# Side-chain changes in an antibody Fv against a SnoaL-like protein

The target is a SnoaL-like domain-containing protein from Alphaproteobacteria. The site on it combines a loop and its flanking strands with a neighbouring, largely helical surface.

Target sequence: MASIRDRLNNLARDYAIAWSSGEPEAVAEFYAPDGQITINRGEPLQGRPAIAEMAKGFYAEFPDLEVRCDMMRWAGNHAIFVWTLEGHHSQTGNHVVTRGWEEWELTPDFKVQTSLGWFDADDYQRQIDGA

Starting Fv: VH: EVQLVQSGAEVKKPGASVKVSCKASGYIFDKKVIHWVRQAPGQGLEWIGGIIPKVGYPIYRRKFQGRVTMTADTSTSTVYMELSSLRSEDTAVYYCARGEPGGGFYWGQGTLVTVSS VL: DVQVTQSPSSLSASVGDRVTITCRSSQSLISFLGKNKLSWYLHKPGKAPQLLIYEGSSRESGVPDRFSGSGSGTDFTLTISSLQPEDFATYYCMQLVAFPRTFGQGTKVEIK

Predicted structure:
């Protein structure tokens, strides 16, 4: 049996791999069926179909999107996944590298029930524009 | 001053190929996406695809997949679009365009490709 | 593919007229950051298309303020408040929320 530490580190790694795969449904599968993500205090994206559409939007912005797990920390079923996102913008071609995190509440079977994502959106947009 | 200068008009027969060039100046060529858009007579604008010259990563509209090839030559700051197995419905003005923030484009002058028997 | 549909396909107008063109999308064009991924272009024969409006309502630099964009999500409008002689052209919307990029069919604005 894998330790709780091993299971959570594998979850974070595999989530980053799913994001880097370019497959929106692969990302959505990490969420509970009724799971949700909120990005930068925006409108909550409820359920796997909405989460897949969110991922598809990122791939439309960055066809070569890569996400890395920089750090994973937890306290019980509460976790923080720290990431780096990297790619070349599909409209401008400018190289974007941005760091952020997702704060997770996990189900007992290690699905994401809620995610609160955060990154510097102004810096992200500035990099897209080439400023 | 940013400029995109395209190769001249072409007349081709059905089944042939055409290769349109787009030479860029006035900016850092290899960091910007070059898009291709066409307009057939009496028709609207149709996006064909785009390429990031530095990484050579093309994205094609599915309709053109298998018939279109986009390449870049960074030493000459030139992008090429080659369209094969030409049909009469491929007759159009073909534009290269540098992608701009907010969904803008900085356009080349266009290249008329005529496909007739 | 995301489809965008313009209305009308053509219209006749006089200099000084207010002109309204609509663009309707088969799906929401709002990005995950709340930006409307919809642009408007002006196209004249023998010239390259010209960007007028981006992100649904933002006017491109150098575009006269008689051009305005409005709407959100699936329904967008380009308005020309007082048509000028140079505004007789074909207008296109384009979505950037997904690949492939897709244009509306065009709206030809003709002199009455």
């Amino acid at each position: 049996m894998a330790s709780i530490r091993d299971r959570l580190n594998n979850l974070a790694r595999d989530y980053a791999i799913a994001w880097s795969s370019g497959e929106p449904e692969a990302v959505a599968e990490f969420y509970a069926p009724d799971g949700q993500i909120t990005i930068n205090r925006g409108e909550p994206l409820q359920g796997r179909p909405a989460i897949a559409e969110m991922a598809k939007g990122f791939y439309a912005e960055f066809p070569d999107l890569e996400v890395r797990c920089d750090m994973m920390r937890w306290a019980g079923n509460h976790a923080i996944f720290v990431w780096t996102l990297e790619g070349h913008h599909s409209q401008t071609g400018n190289h974007v590298v941005t760091r952020g995190w997702e704060e997770w509440e996990l189900t007992p079977d290690f699905k994401v029930q809620t995610s609160l994502g955060w990154f510097d959106a102004d810096d992200y947009q500035r990099q897209i524009d080439g400023a | 001053e940013v400029q995109l200068v395209q190769s001249g008009a072409e007349v081709k027969k059905p089944g042939a190929s055409v290769k349109v060039s787009c030479k860029a100046s006035g900016y850092i060529f290899d960091k910007k996406v070059i898009h291709w858009v066409r307009q057939a007579p009496g028709q609207g604008l149709e996006w064909i695809g785009g390429i990031i010259p530095k990484v050579g990563y093309p994205i094609y509209r599915r309709k053109f997949q298998g018939r279109v090839t986009m390449t870049a030559d960074t030493s000459t700051s030139t992008v090429y679009m080659e369209l094969s197995s030409l049909r009469s419905e491929d007759t159009a003005v073909y534009y290269c365009a540098r992608g701009e923030p907010g969904g803008g484009f900085y356009w080349g002058q266009g290249t008329l490709v005529t496909v007739s028997s | 593919d995301v489809q965008v549909t313009q209305s009308p396909s053509s219209l006749s107008a006089s200099v000084g007229d207010r002109v309204t063109i609509t663009c309707r999308s088969s799906q929401s064009l709002i990005s995950f950051l709340g930006k409307n991924k919809l642009s408007w272009y002006l196209h004249k024969p023998g010239k390259a298309p010209q960007l007028l409006i981006y992100e649904g309502s933002s006017r491109e630099s150098g575009v006269p303020d008689r051009f305005s964009g409005s709407g959100s999500g699936t329904d967008f409008t380009l308005t020309i408040s007082s048509l000028q002689p140079e505004d007789f052209a074909t207008y296109y919307c384009m979505q950037l929320v997904a690949f492939p990029r897709t244009f509306g069919q065009g709206t030809k604005v003709e002199i009455k």

All structures and binding effects here come from computation rather than measurement. Binder residues carry H: for the heavy chain or L: for the light chain, and target residues have no prefix. Numbering is sequential along each chain.

At the start, the heavy chain meets the target around Gln91 and Pro63. The light chain reaches Ser90 and helical residues including Ala60, Glu61 and Tyr124.

## Mutant 1

The binder gets tryptophan in place of L:Arg101, and what follows for predicted binding is a large enhancement. Arginine hydrogen-bonds to Ser90, whereas tryptophan lies against both Ser90 and Gln91. H:His35 gains a hydrogen bond to the Ser90 backbone, although H:Val33 loses Gln91 and L:Phe99 loses Ser90. A broad ring probably fits this loop better than a flexible, charged chain. This becomes the working design.

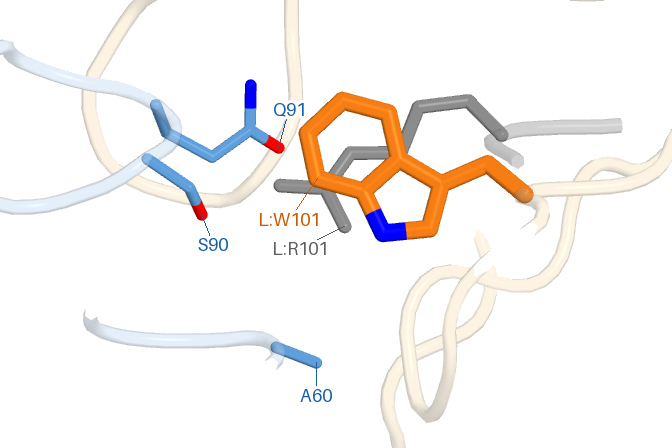
Tryptophan (orange) in place of L:Arg101 (gray), with target residues Ala60, Ser90 and Gln91 in blue. These views use one predicted model apiece and draw its polar contacts as dashes; a bond that most other predictions lack is treated as absent in the text.

## Mutant 2

Modelled with lysine in place of L:Trp101, the Fv is seemingly a weaker binder. Lysine only grazes the residues that tryptophan covers. H:His35 shifts its hydrogen bond from Ser90 to Gln91, H:Tyr57 loses its bond to the Pro63 backbone, and L:Lys37 loses its salt bridge to Glu61. The ring may help seat the wider interface, and it stays.

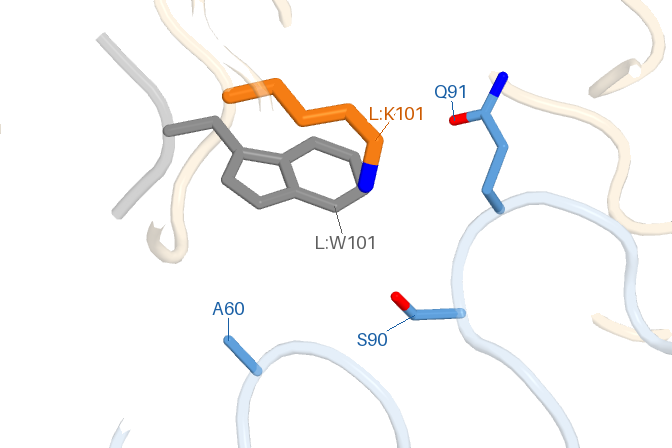
Lysine in place of L:Trp101, beside Ala60, Ser90 and Gln91.

## Mutant 3

With lysine in place of H:Tyr57 and serine in place of H:Gly99, predicted binding gets far worse. In the working design, the tyrosine rests on Pro63 and Asp64, and the glycine lightly touches Gln91 and Thr92. The mutant cannot be placed reliably on the target, so there are no new contacts to interpret, and neither change can be singled out.

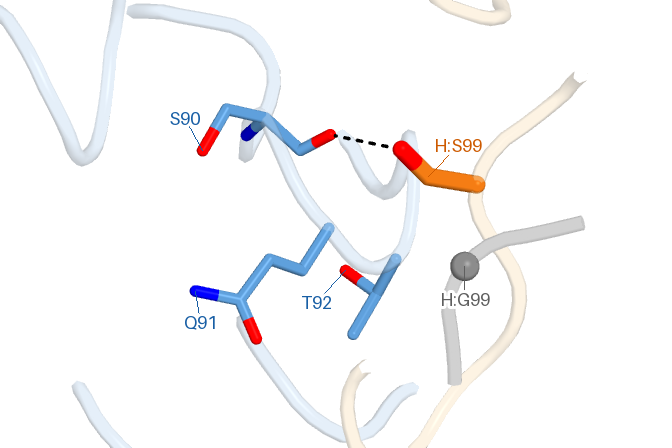
Serine in place of H:Gly99, with Ser90, Gln91 and Thr92.

## Mutant 4

Threonine in place of H:Val33, together with isoleucine in place of L:Leu33, makes no real difference to computed binding. Threonine, shaped much like valine, keeps the Ser90 contact and adds hydrogen bonds to the backbone of Ser90 and Gln91. Isoleucine meets Phe119 and Tyr124 as leucine does. The new bonds may only repay the cost of taking a hydroxyl out of water. Neither change is kept.

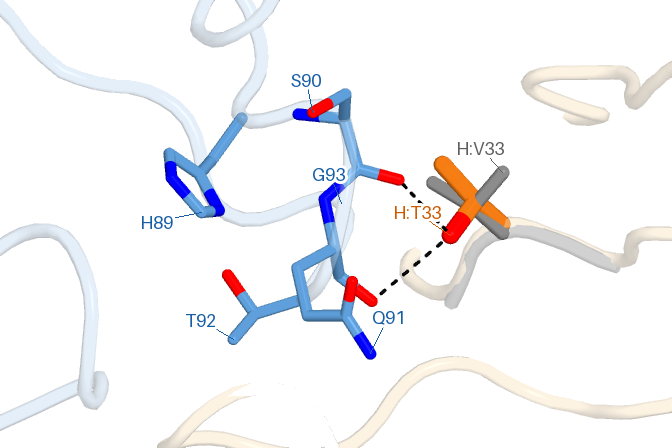
Threonine in place of H:Val33, alongside the stretch from His89 to Gly93.

## Mutant 5

Putting asparagine in place of H:Ile52 and leucine in place of H:Gly103 brings a large predicted impairment. Beforehand, the isoleucine sits against His88 and the glycine skims Gln91; afterwards, no dependable model of the complex emerges. Lost nonpolar contact or crowding in CDR-H3 could be responsible, but the pair does not separate them.

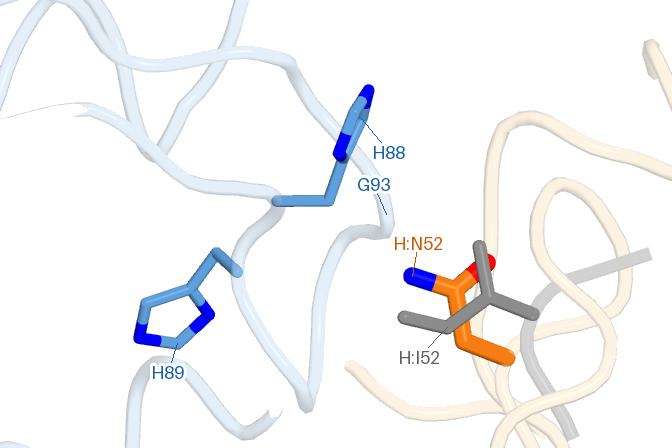
Asparagine in place of H:Ile52, with His88, His89 and Gly93.

## Mutant 6

The mutant with threonine in place of H:Asp30 and isoleucine in place of H:Ile52's neighbour H:Val55 is modelled as a stronger binder. Position H:30 has no consistent target contact either way. In CDR-H2, isoleucine settles against His88, which valine hardly reaches. That extra reach is a plausible explanation, though the changes are not tested apart. Both enter the working design.

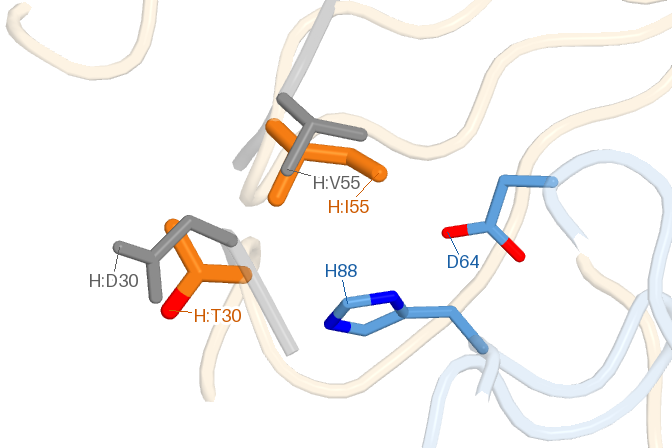
Isoleucine in place of H:Val55 and threonine in place of H:Asp30, with Asp64 and His88.

## Mutant 7

When it comes to lysine in place of H:Tyr57 alone, predicted binding gets worse. Lysine still touches Asp64 but gives up both the contact with Pro63 and the hydrogen bond to its backbone. An aromatic ring against proline seems worth more than a positive charge near aspartate. This loss may also account for part of mutant 3's result.

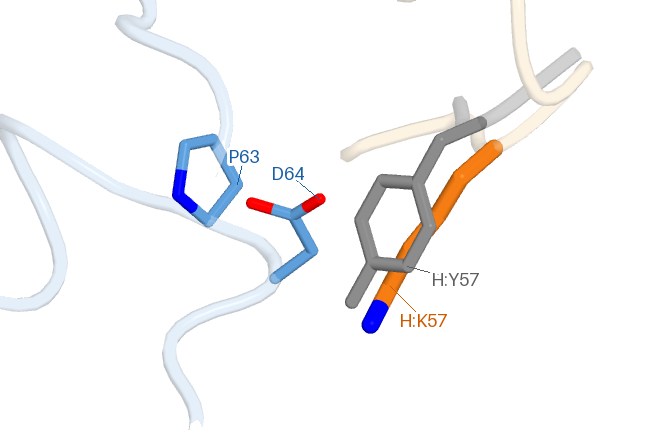
Lysine in place of H:Tyr57, beside Pro63 and Asp64.

## Mutant 8

Tyrosine in place of L:Phe99 means a loss for computed binding. Phenylalanine in this CDR-L3 position lies against Ala60 and Pro63. Tyrosine contacts Tyr59 and Ala60 and hydrogen-bonds to the Ala60 backbone, but leaves Pro63. Accommodating the hydroxyl apparently draws the ring away from a more useful nonpolar contact.

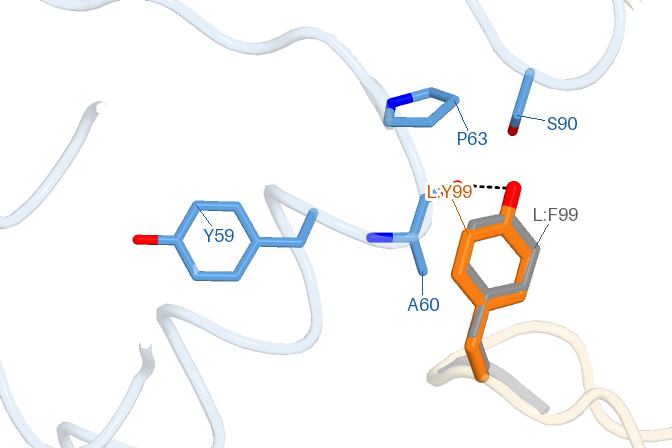
Tyrosine in place of L:Phe99, with Tyr59, Ala60, Pro63 and Ser90.

## Mutant 9

The binder takes glutamine in place of H:Lys32 and asparagine in place of L:Phe99, and the predicted result is severe impairment. The original lysine only brushes Thr92, while the phenylalanine covers Ala60 and Pro63. Losing the ring is a reasonable suspect, but with paired changes and no trustworthy bound structure, the cause stays open.

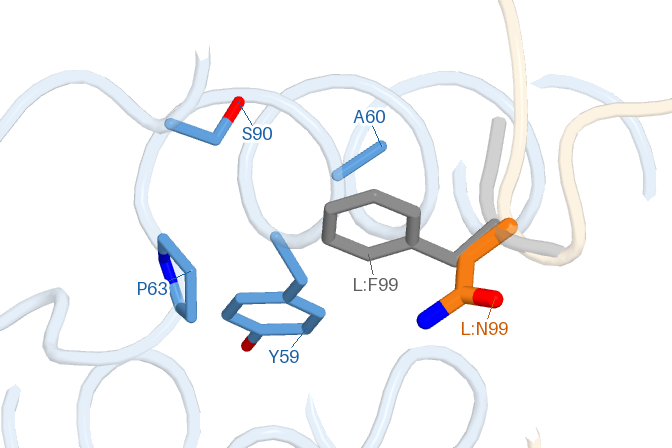
Asparagine in place of L:Phe99, with Tyr59, Ala60, Pro63 and Ser90.

## Mutant 10

Modelled with serine in place of H:Lys31 and methionine in place of H:Gly103, the Fv appears to be a weaker binder. Position H:31 keeps faint contact with Thr92 and Asn94, though no longer Gly93, and H:103 still just grazes Gln91. H:Gly102 even gains a backbone hydrogen bond to Gln91. The contacts do not explain this result.

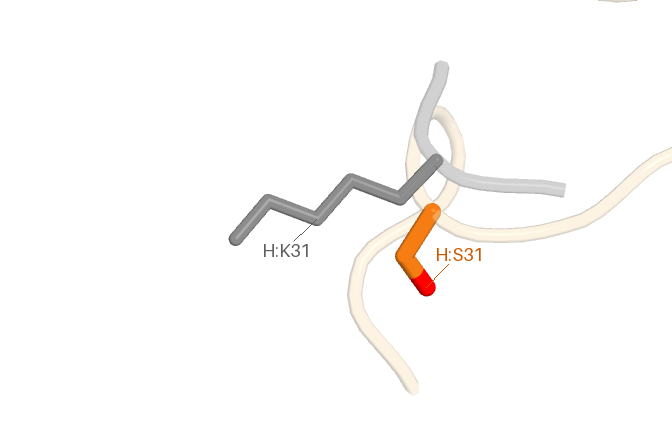
Serine in place of H:Lys31, with no target residue near enough to draw.

## Mutant 11

With aspartate in place of L:Lys37, binding is expected to get worse. This CDR-L1 lysine forms a salt bridge with Glu61, and aspartate puts a negative charge beside that same carboxylate. Trading attraction for repulsion likely outweighs a new contact between H:Phe105 and Gln91.

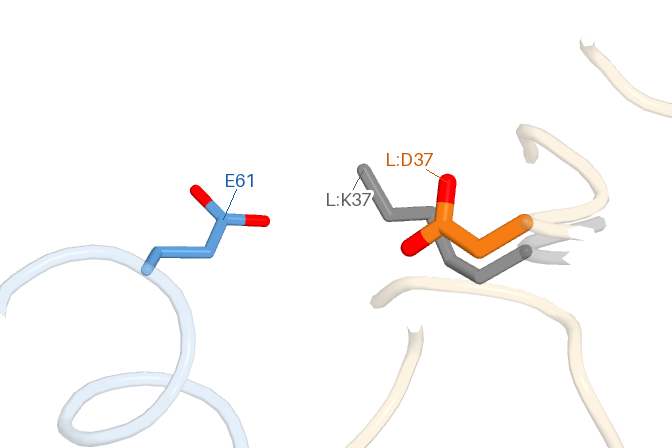
Aspartate in place of L:Lys37, near Glu61.

## Mutant 12

Glutamine in place of H:Val33 produces a large loss in predicted binding. Valine fits against Ser90 and Gln91. Glutamine keeps Ser90, touches Gly93 and hydrogen-bonds to the backbone of His88 and His89, but leaves Gln91, while H:Ile55 comes off His88. The longer side chain probably disturbs a close fit. Mutant 6 remains the working design.

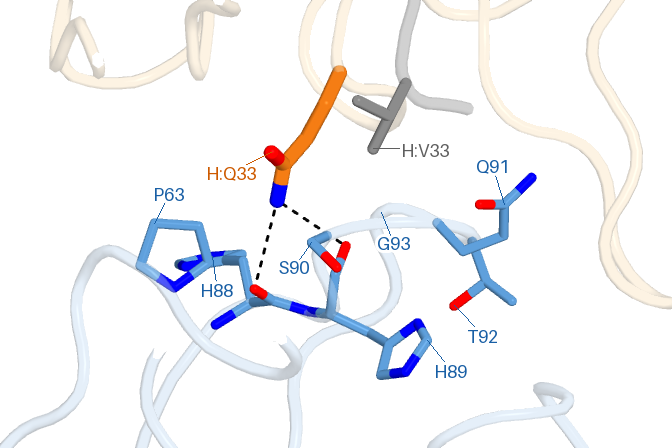
Glutamine in place of H:Val33, with Pro63 and the stretch from His88 to Gly93.

## Mutant 13

Putting arginine in place of H:Lys32 brings a large predicted enhancement. Where lysine has only slight contact with Thr92, arginine makes a backbone-to-backbone hydrogen bond with it. Next door, H:Val33 gains a similar bond with Gln91 and a contact with Thr92. Farther off, L:Phe32 trades Ile39 and Phe119 for Gly57. Since the new bonds use main-chain atoms, arginine may act indirectly by positioning CDR-H1. It joins the working design.

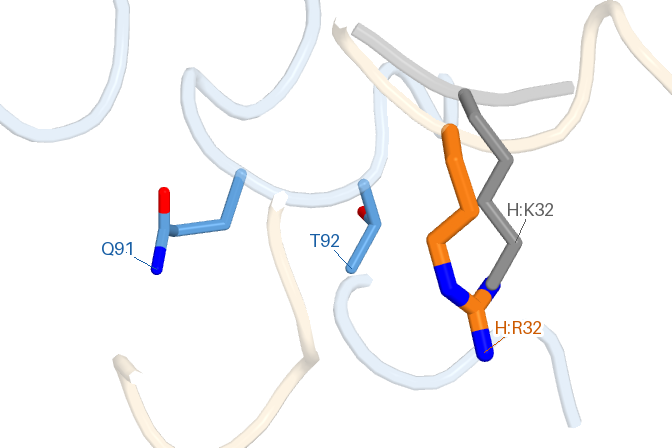
Arginine in place of H:Lys32, beside Gln91 and Thr92.

## Mutant 14

The mutant with leucine in place of L:Val97 is, as modelled, seemingly no different as a binder. Valine skims Lys56, Gly57 and Ala60, and leucine skims just Gly57 and Ala60. H:Gly103 loses a backbone hydrogen bond to Gln91 at no evident cost. This looks like a peripheral position, and valine stays.

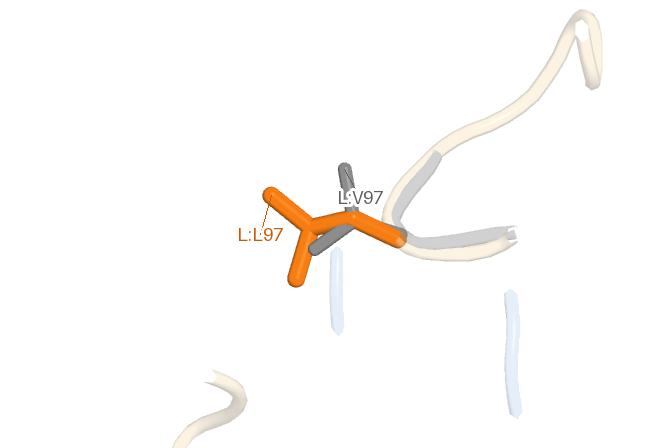
Leucine in place of L:Val97, with no target residue close enough to show.

## Mutant 15

With glutamine in place of H:Val33, now beside H:Arg32, predicted binding again gets far worse. Glutamine touches Ser90 and bonds to the His89 backbone, but forfeits valine's contacts with Gln91 and Thr92. The backbone pairing gained in mutant 13 disappears too. Both backgrounds suggest that this spot needs a compact residue.

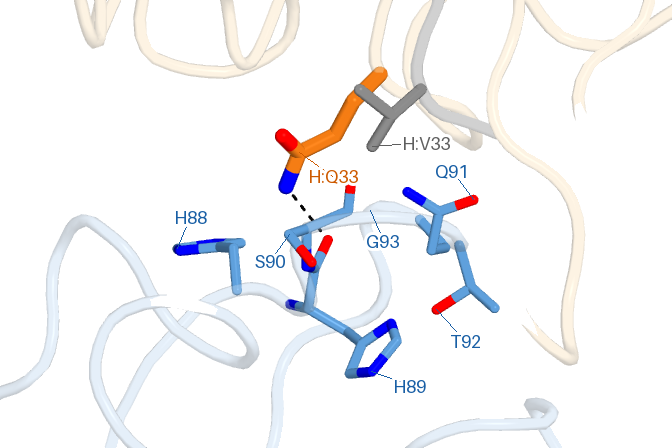
Glutamine in place of H:Val33, along the stretch from His88 to Gly93.

## Mutant 16

Threonine in place of H:Ile52 plus isoleucine in place of L:Trp101 means a large loss for computed binding. Position H:52 moves from His88 to Gly93, and L:101 goes from covering Ser90 and Gln91 to having no stable contact. The hydrogen bonds from H:His35 to Ser90 and from H:Tyr57 to Pro63 also go. That echoes mutant 2, although either change could contribute here.

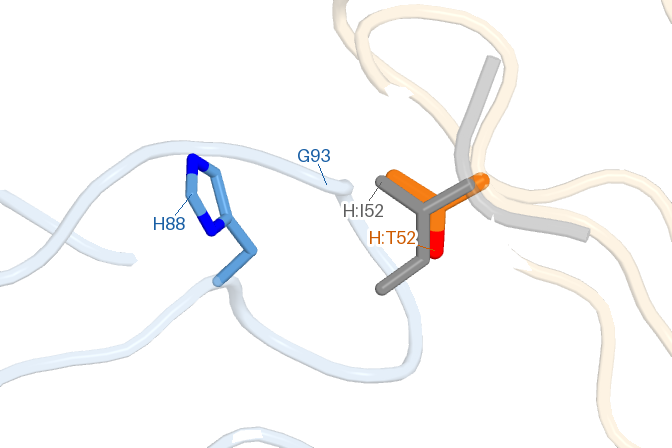
Threonine in place of H:Ile52, with His88 and Gly93.

## Mutant 17

The binder gets arginine in place of H:Ile52, and what follows is a predicted impairment. Arginine keeps the His88 contact, reaches Gly93 and forms a salt bridge with Asp64. However, H:Ile55 loses His88, and H:Tyr57 loses its hold on Pro63. The long side chain seems to win its salt bridge at its neighbours' expense, so isoleucine stays.

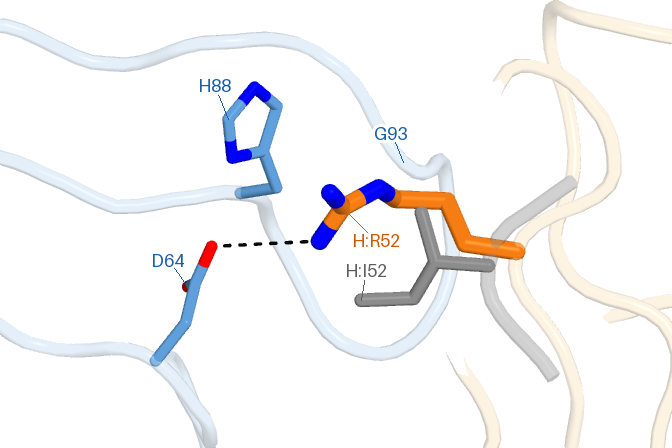
Arginine in place of H:Ile52, with Asp64, His88 and Gly93.

## What this target wants from a binder

The best design overall is mutant 13, predicted to bind far better than the start. It carries L:Trp101, H:Thr30, H:Ile55 and H:Arg32.

Final Fv: VH: EVQLVQSGAEVKKPGASVKVSCKASGYIFTKRVIHWVRQAPGQGLEWIGGIIPKIGYPIYRRKFQGRVTMTADTSTSTVYMELSSLRSEDTAVYYCARGEPGGGFYWGQGTLVTVSS VL: DVQVTQSPSSLSASVGDRVTITCRSSQSLISFLGKNKLSWYLHKPGKAPQLLIYEGSSRESGVPDRFSGSGSGTDFTLTISSLQPEDFATYYCMQLVAFPWTFGQGTKVEIK

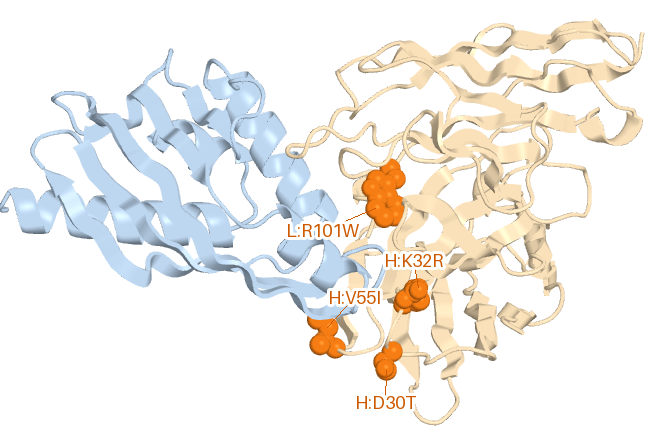
The whole final complex, with the target pale blue, the binder pale orange and side chains that differ from the start as orange spheres.

The predictions favor a close fit around the target's Ser90 to Thr92 loop. That means a broad aromatic ring at L:101, arginine over lysine at H:32, and a small branched residue at H:33, with H:His35 and the CDR-H3 backbone supplying hydrogen bonds. Beside the loop, they favor isoleucine at H:52 and probably H:55 against His88, tyrosine at H:57 and phenylalanine at L:99 against Pro63, and a positive charge at L:37 facing Glu61. Nonpolar L:Phe32 and L:Leu33 cover the patch around Tyr124, though their importance is not isolated.

The predictions argue against swapping the aromatic rings for lysine, putting an acid next to Glu61, or lengthening H:33. Replacing the CDR-H3 glycines also looks risky, though that evidence comes only from paired changes. Above all, be wary of a new hydrogen bond or salt bridge that displaces existing packing, as happens at H:33, H:52 and L:99.